# Designing a minibinder against a DinB-like protein

The target is a bacterial DinB-like domain-containing protein, and the sequence used here may be a single domain of it.

Target sequence: MSVLQELLRFNQWANQAVLAHCRTVDPLLLDAPPPPGVYGSIRATLAHLATAEAVYVARLCDEEPQRLPSDVDLEVISASLERTGAALIELAQAIPPDQIISFNSPTFGAVSTPAWVIFAQAIAHGCAHRAQLATLFTQLGAPLPELDLWRFTGIAR

The starting binder has 67 residues: SSEERKEMKKEFDYIVENIKDKEEKKKALEELAQEAQKALDSLPKDQVMPEIDLQLLIGMAYHEIFN

The predicted pose of the binder on its target:
């Protein structure tokens, strides 16, 4: 099991933990107006995470990603993250980290990059937005449990 | 803008393909990464693909600096 694979399992676990928390709180909190400085509401941020993971997987597979609208149902978000979380782990097992991945970007046109750059982007992007979610939940009086790597390593045993 | 982002990728390709001096290449890639970060910071929220792609360009720039 590579370090990269363990970090992707952490990313999957953390996303699942956020979704589990969402199911325990007043559903109206998901659409509470966000303060400045974050991506959006809790729902919009989760939809964005799911969209981004779909993009990372599609690029590793040379496919077209699916975008989730910002008002999407929570269970659609959950199903999407379940698929992409598992796919990222499987792809990290199958693709050498130094393998060059080529795809067409609507922003840049043709792009080539080592696979590990895409995997690292998925992990870092996930962490950044989960930190925003933790702030949002705290401000709404429903704080998110800590989702650090130490807690994950204890569970992964 | 869309055109500025496309120019950033062309600049990345030019640097990687044409600048052989290690210090010059590193400086050029650092400046490009800073430019990309500035574009990322000013990006409207609903532009998911430019966001993801600018983050990727920054990652590619630092990969080239260190390898």
């Amino acid at each position: 099991m590579s370090v990269l694979q363990e970090l992707l399992r952490f990313n999957q676990w953390a996303n699942q933990a956020v979704l589990a928390h969402c199911r325990t709180v007043d559903p109206l909190l998901l659409d509470a107006p966000p303060p400045p400085g974050v991506y959006g509401s809790i729902r919009a941020t989760l939809a964005h995470l799911a969209t981004a993971e779909a993009v990372y997987v599609a690029r590793l597979c040379d496919e077209e990603p699916q975008r989730l609208p910002s008002d999407v149902d929570l269970e659609v978000i959950s199903a999407s993250l379940e698929r992409t979380g598992a796919a990222l782990i499987e792809l990290a097992q199958a693709i050498p980290p130094d393998q060059i991945i080529s795809f067409n970007s609507p922003t840049f046109g043709a792009v080539s990059t080592p696979a590990w750059v895409i995997f690292a982007q998925a992990i870092a992007h996930g962490c950044a937005h989960r930190a925003q979610l933790a702030t949002l939940f705290t401000q709404l009086g429903a704080p998110l449990p800590e989702l650090d790597l130490w807690r994950f390593t204890g569970i992964a045993r | 803008s869309s055109e500025e982002r496309k120019e950033m990728k062309k600049e990345f390709d030019y640097i990687v393909e044409n600048i052989k001096d290690k210090e010059e290449k590193k400086k050029a890639l650092e400046e490009l990464a800073q430019e990309a970060q500035k574009a990322l910071d000013s990006l409207p929220k609903d532009q998911v693909m430019p966001e993801i792609d600018l983050q990727l360009l920054i990652g590619m720039a630092y990969h080239e600096i260190f390898n």

The site on the target combines a helical face bearing His48, Arg59, Gln121, His125 and His129 with a stretch of strands and loop from Phe103 to Pro114. Another target loop runs from Pro34 to Tyr39. The binder meets the site mainly through its third helix, with help from its first helix and a loop.

Every structure and binding effect described here is computed rather than measured. Each candidate is made from, and compared with, the best design so far, called the reference. All mutations are in the binder.

Candidate 1. The mutation p.Leu56Arg replaces a third-helix leucine that rests against the target's Phe103 and Thr113. As a result, predicted affinity decreases sharply. No reliable binding pose emerges, probably because a long, charged side chain is costly to bury in this largely nonpolar spot.

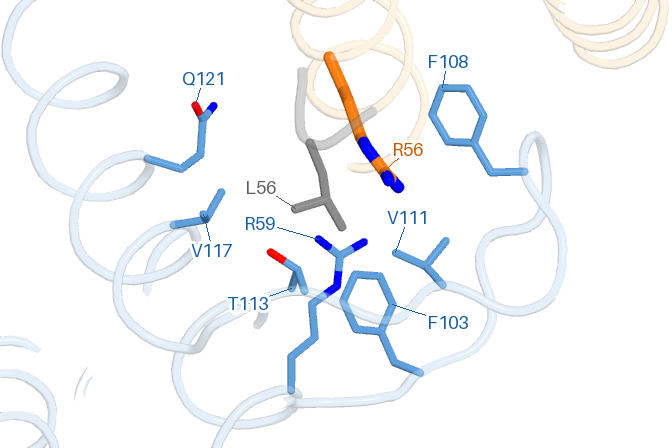
Close-up of p.Leu56Arg, with the old side chain gray, the new one orange and target residues, including Phe103 and Thr113, blue. These views use one predicted model apiece and draw its polar contacts as dashes; a bond that most other predictions lack is treated as absent in the text.

Candidate 2. Here p.Glu51Ile, p.Ile52Gln and p.Gln55Met change the third helix. Glu51 hydrogen-bonds to target His48 and His125, Ile52 touches target Ala52 and Val55, and Gln55 only grazes the surface. The computed binding call is a large loss. The complex is too uncertain to read, and although swapping polar and greasy groups plausibly mismatches the site, no single mutation can be blamed.

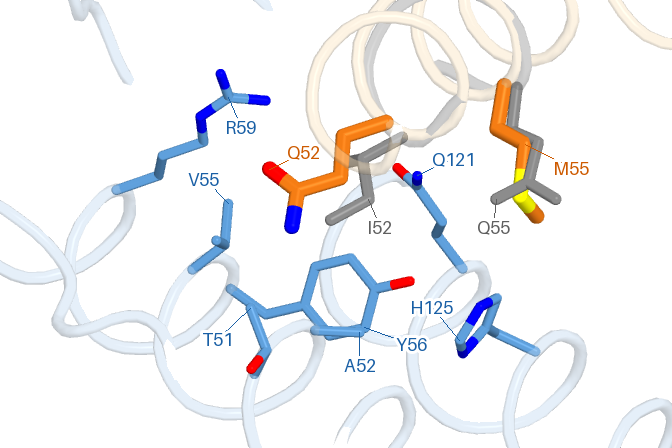
The mutations p.Ile52Gln and p.Gln55Met, overlaid on the reference pose, near target Ala52, Val55 and Gln121.

Candidate 3. This one combines p.Arg5Ile, p.Pro50Ser and p.His63Gln. Arg5 leans on target Thr107, which the binder's Pro50 also skims, and His63 meets target Pro114 and Trp116. With these mutations, the binder is expected to bind far less tightly. It has no dependable placement, so the contacts cannot say which change matters.

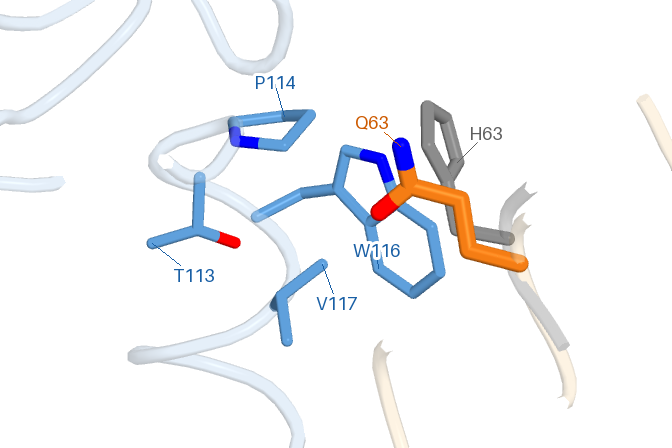
The mutation p.His63Gln beside target Pro114 and Trp116.

Candidate 4. In p.Ile52Met, the outgoing isoleucine sits against target Ala52 and Val55, and its backbone hydrogen-bonds to target Gln121. As a result of the swap, much of the predicted affinity is lost. No convincing complex forms. Both residues are hydrophobic, which suggests that isoleucine's compact, branched shape is what counts.

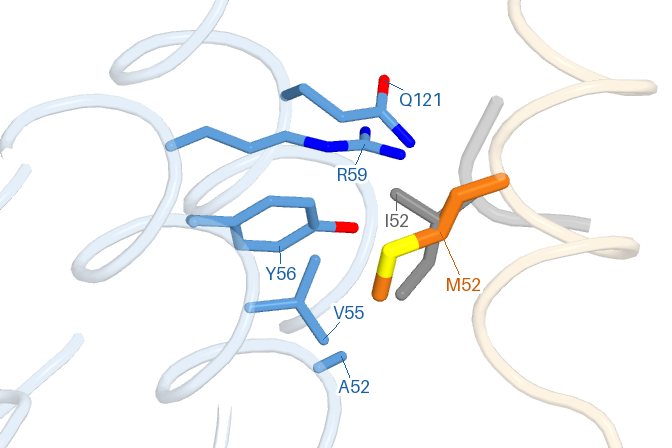
The mutation p.Ile52Met among target Ala52, Val55 and Gln121.

Candidate 5. The mutation p.Gly59Met adds a side chain where the third helix hardly reaches target Val117. The variant's modelled grip tightens greatly, and it becomes the reference. Met59 nestles against target Val117, Ala120 and Gln121, while the binder's Met49 picks up target Arg67. Methionine likely fills space that glycine leaves empty, and it also favors a helix more than glycine does.

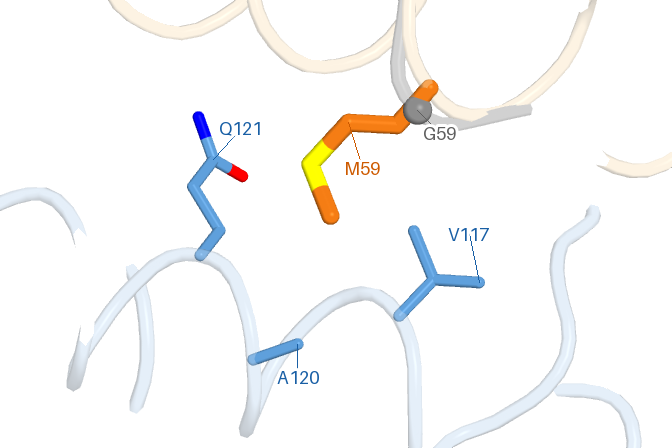
The mutation p.Gly59Met with target Val117, Ala120 and Gln121.

Candidate 6. In the first helix, p.Arg5Tyr replaces the arginine lying against target Thr107. In the prediction, this appears to boost binding, and it is carried forward. Tyr5 touches both Thr107 and Phe108 of the target, so an aromatic ring may cover this patch better. Elsewhere, target Arg67 trades its contact with the binder's Met49 for a hydrogen bond to the backbone of the binder's Asp46.

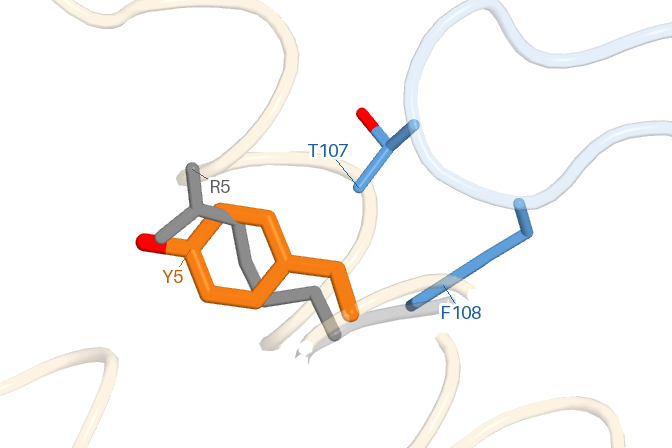
The mutation p.Arg5Tyr beside target Thr107 and Phe108.

Candidate 7. The mutation p.Lys9Arg alters a first-helix lysine that lies across target Phe108 and Val111 and hydrogen-bonds to the backbone of target Ala110. As a result, computed affinity decreases steeply. Arg9 keeps those contacts except Val111. The binder's Met60 also loses target Thr113, though its Val48 gains target Thr51. Since the charge is unchanged, arginine's broader tip probably fits less well.

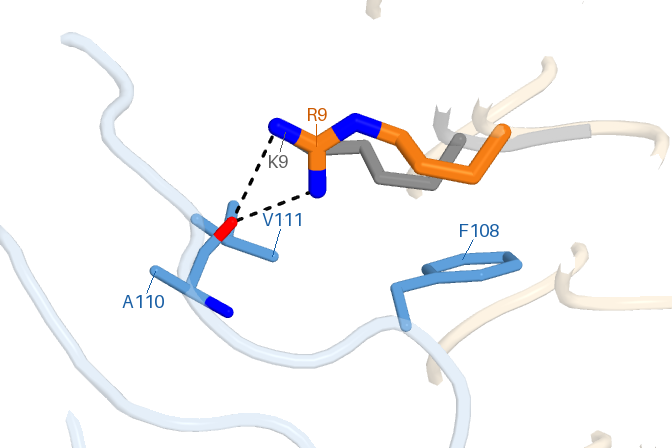
The mutation p.Lys9Arg with target Phe108, Ala110 and Val111.

Candidate 8. Next come p.Lys10Glu, p.Lys45Gln and p.Asp46Gly. Lys10, in the first helix, has no lasting target contact. In the binder's loop, Lys45 lies against target Tyr39 and bonds to it through its own backbone, while Asp46's backbone bonds to target Arg67. The predicted binding call is a gain, and all three mutations join the reference. Gln45 stays against Tyr39 and hydrogen-bonds to the target backbone at Pro35 and Val38, and Gly46 pairs backbone to backbone with Tyr39. The binder's Glu51 also settles against target His48 and His125 and bonds to His129. Glycine's flexibility may let the loops mesh, but this candidate alone cannot assign credit.

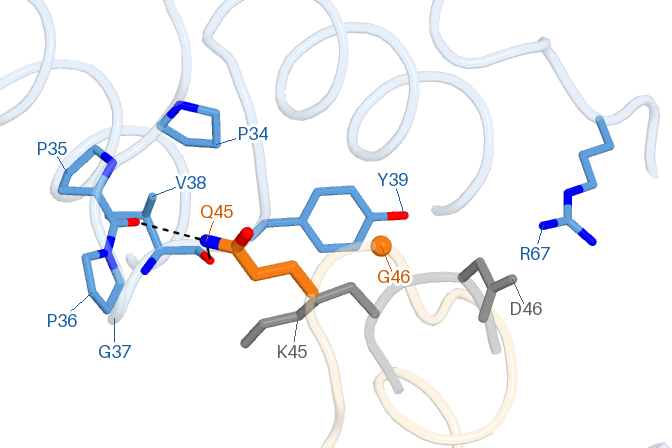
The mutations p.Lys45Gln and p.Asp46Gly near target Pro35, Val38, Tyr39 and Arg67.

Candidate 9. This candidate carries p.Glu51Leu, p.Asp53Leu and p.Leu56His. Glu51 engages the target's histidines, Asp53 forms a salt bridge with target Arg59 and hydrogen bonds with Ser105 and Thr107, and Leu56 touches target Phe103. With these changes, the binder is expected to bind much less tightly. No trustworthy pose results. Leucine cannot reproduce either acid's polar bonds, a likely cost, though the new histidine may contribute too.

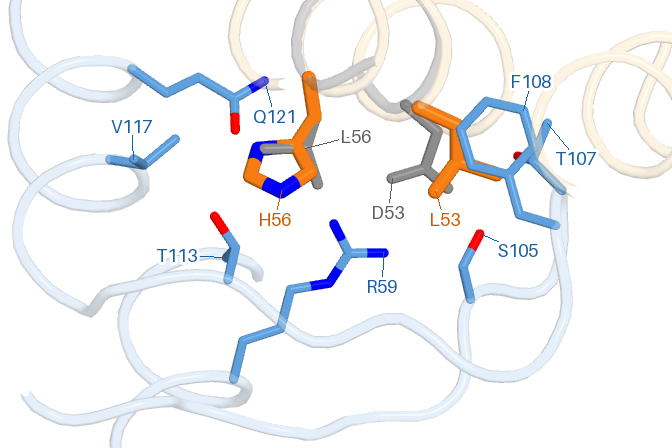
The mutations p.Asp53Leu and p.Leu56His, overlaid on the reference pose, near target Arg59, Ser105 and Thr113.

Candidate 10. The mutation p.Gly46Asp restores aspartate where glycine pairs with the backbone of target Tyr39. As a result, a great deal of modelled affinity is lost. Asp46's backbone returns to target Arg67. The binder's Gln45 gives up target Pro35 for bonds to Tyr39, and its Glu51 no longer presses against target His48 and His125. This isolates Gly46 as important, probably for the loop shape it permits.

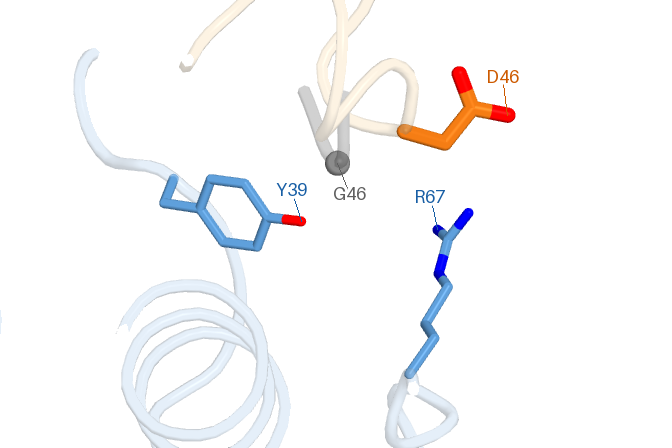
The mutation p.Gly46Asp with target Tyr39 and Arg67.

Candidate 11. Here the mutations are p.Gln45Met, p.Gln55Asn and p.Met59Asn. Gln45 holds the target's Tyr39 loop, Gln55 now bonds to target Gln121 and touches His125, and Met59 covers the patch around target Ala120. The variant's predicted grip loosens drastically. Its placement is unresolved, and lost hydrogen bonding, shorter reach and reduced nonpolar contact are all possible causes.

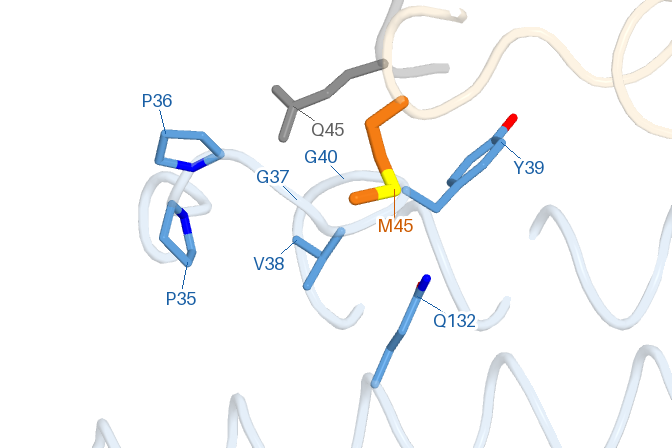
The mutation p.Gln45Met, overlaid on the reference pose, near target Pro35, Val38 and Tyr39.

Candidate 12. The set p.Gln45Trp, p.Val48Thr and p.Met59Tyr changes the same loop glutamine and helix methionine, plus a third-helix valine touching target His48 and Arg67. In the computation, it appears to compromise binding severely. No clear binding arrangement is found. The large rings may crowd their sites, but their effects cannot be separated from the threonine's.

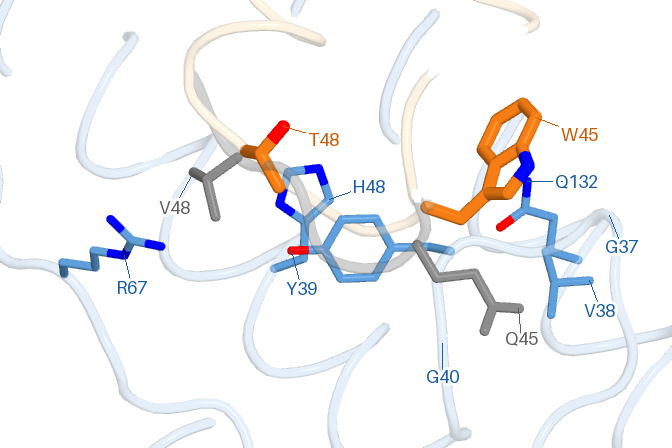
The mutations p.Gln45Trp and p.Val48Thr, overlaid on the reference pose, near target Tyr39, His48 and Arg67.

Candidate 13. This one joins p.Gln45Lys to p.Ile58Val and p.Glu64Ala. Gln45 bonds to the target backbone at Pro35 and Val38, while the other two, in the third helix, make no persistent contact. As a result of the three, expected affinity decreases. Lys45 merely brushes target Val38 and Tyr39, the binder's Gly46 loses its bonds to Tyr39, and its Glu51 sits less snugly on target His48. That points toward position 45 without isolating it.

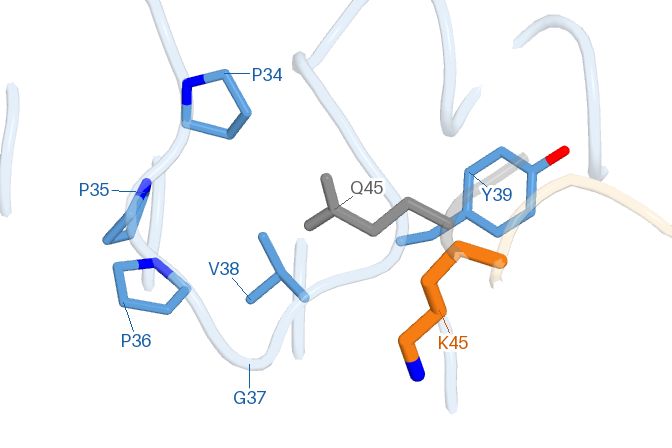
The mutation p.Gln45Lys beside the target loop from Pro34 to Tyr39.

Candidate 14. Near the end of the third helix, p.His63Phe replaces a histidine resting on target Trp116. The computed binding call is essentially no change, so the reference keeps His63. Phe63 makes the same contact, suggesting that either flat ring serves here.

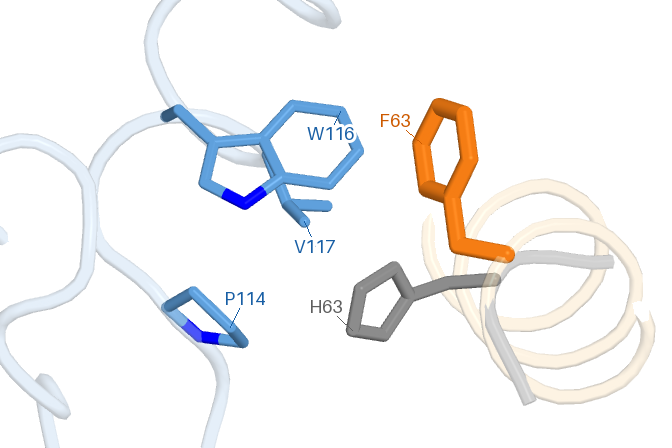
The mutation p.His63Phe with target Pro114, Trp116 and Val117.

Candidate 15. The mutations are p.Lys9Asp, p.Leu56Tyr and p.Leu57Ile. Lys9 contacts target Phe108, Ala110 and Val111, while the binder's Leu56 and Leu57 meet target Phe103 and Phe108, respectively. With this trio, the binder is expected to bind far less tightly. It finds no credible pose, perhaps because all three changes disturb its fit to the same target strands.

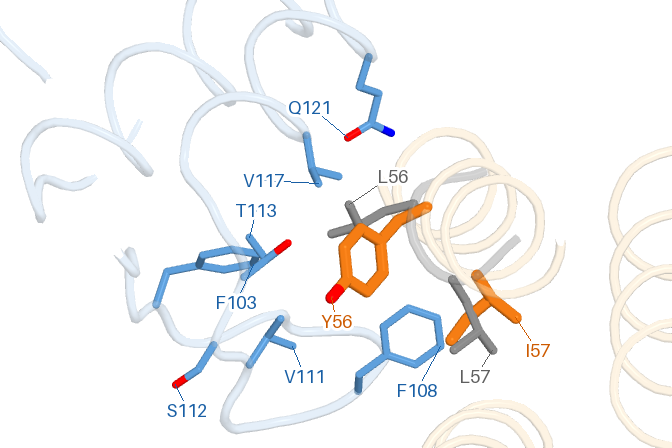
The mutations p.Leu56Tyr and p.Leu57Ile near target Phe103, Phe108 and Val111.

Candidate 16. The mutation p.Ile52Met returns on the current reference, where isoleucine touches target His48, Ala52 and Val55. As a result, predicted affinity toward the target is reduced. This time a pose holds, with Met52 keeping those contacts and the backbone bond to target Gln121 while adding target Tyr56 and His125. The contacts alone do not explain the decline, a reminder that touching more need not mean fitting better.

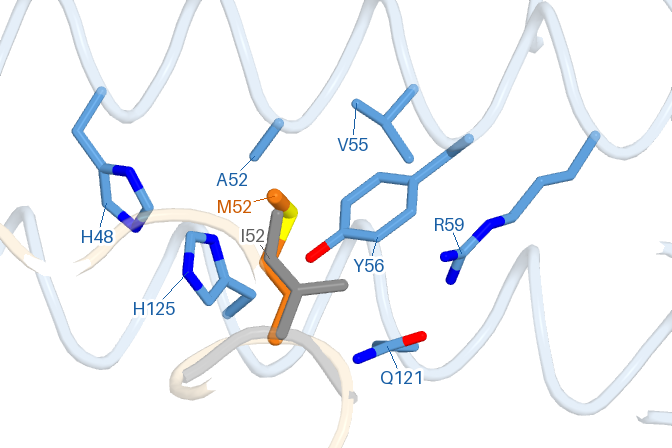
The mutation p.Ile52Met among target His48, Ala52, Val55, Tyr56 and His125.

Candidate 17. Here p.Lys6Ala accompanies p.Asp53Asn and p.Met59Leu. Lys6, in the first helix, leans on target Phe108, Asp53 pairs with target Arg59, and Met59 meets target Val117, Ala120 and Gln121. The variant's modelled grip loosens greatly. The binder cannot be placed with any certainty. Neutral asparagine cannot form the salt bridge, which is a plausible cause, but the other mutations may share the blame.

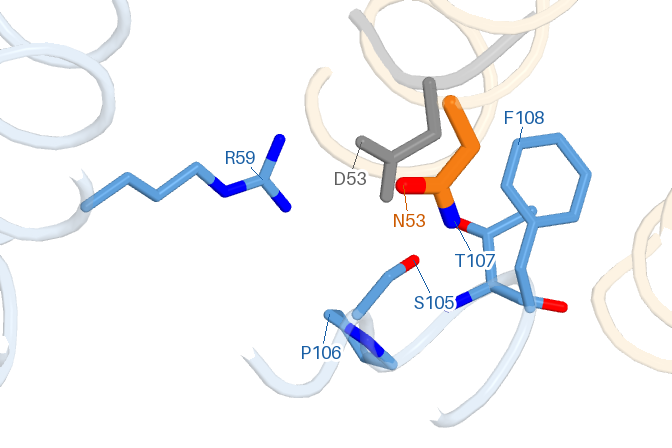
The mutation p.Asp53Asn, overlaid on the reference pose, near target Arg59, Ser105 and Thr107.

Candidate 18. This candidate has p.Glu51Pro, p.Ile52Val and p.Leu57Arg, at positions that face the target's histidines, its Ala52 patch and its Phe108, respectively. By prediction, the combination appears to weaken binding heavily. No well-defined complex emerges. Losing the glutamate, shrinking the isoleucine and putting a charge beside a nonpolar surface could each play a part.

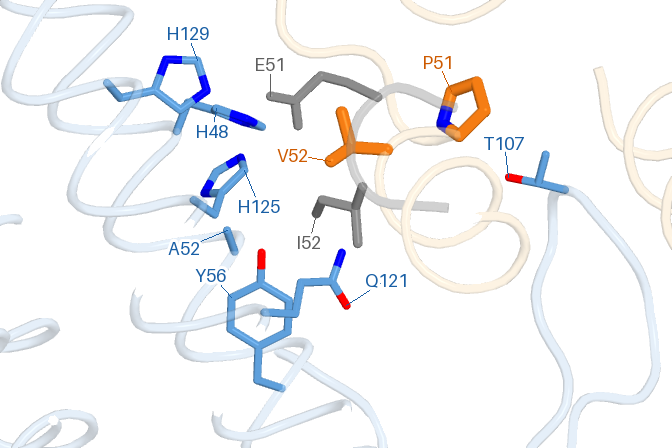
The mutations p.Ile52Val and p.Glu51Pro, overlaid on the reference pose, near target His48, Ala52 and His125.

Candidate 19. On its own, p.Glu51Asn replaces the glutamate that hydrogen-bonds to target His48, His125 and His129. As a result, computed affinity decreases sharply. The binder is left without a reliable pose, which suggests that a shorter, neutral side chain cannot satisfy this histidine cluster even though it is polar.

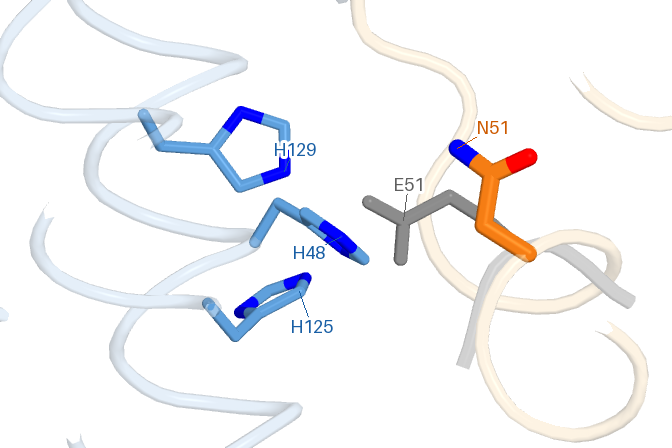
The mutation p.Glu51Asn, overlaid on the reference pose, with target His48, His125 and His129.

The best design overall is candidate 8, which carries p.Arg5Tyr, p.Lys10Glu, p.Lys45Gln, p.Asp46Gly and p.Gly59Met. It is predicted to bind far better than the starting binder, and its interface is modelled with confidence.

Final sequence: SSEEYKEMKEEFDYIVENIKDKEEKKKALEELAQEAQKALDSLPQGQVMPEIDLQLLIMMAYHEIFN

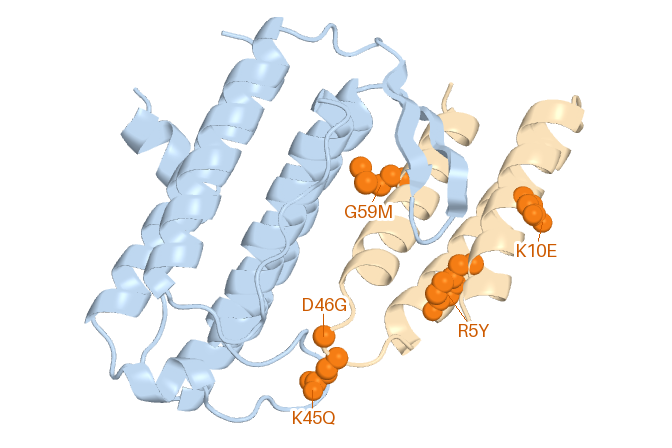
The whole final complex, with the target pale blue, the binder pale orange and side chains that differ from the start as orange spheres.

For this target, the predictions favor a binder helix that sets two acids among well-fitted nonpolar side chains. Glu51 faces the target's histidines, and Asp53 pairs with target Arg59, though only the glutamate is tested alone. Around them, the binder does best with branched Ile52, nonpolar Leu56 and a methionine at 59 reaching toward target Ala120. The binder's Gln55, Leu57 and Met60 extend that face, and position 63 accepts histidine or phenylalanine against target Trp116.

Outside that helix, the predictions favor an aromatic Tyr5 and a slender Lys9 beside target Phe108, and a flexible Gly46, probably helped by Gln45, against the target's Tyr39 loop. They argue against asparagine at binder position 51, methionine at 52, arginine at 9 or 56, and aspartate at 46. Even swaps that preserve charge or hydrophobicity can cost predicted affinity here, so side-chain shape deserves as much attention as chemical class.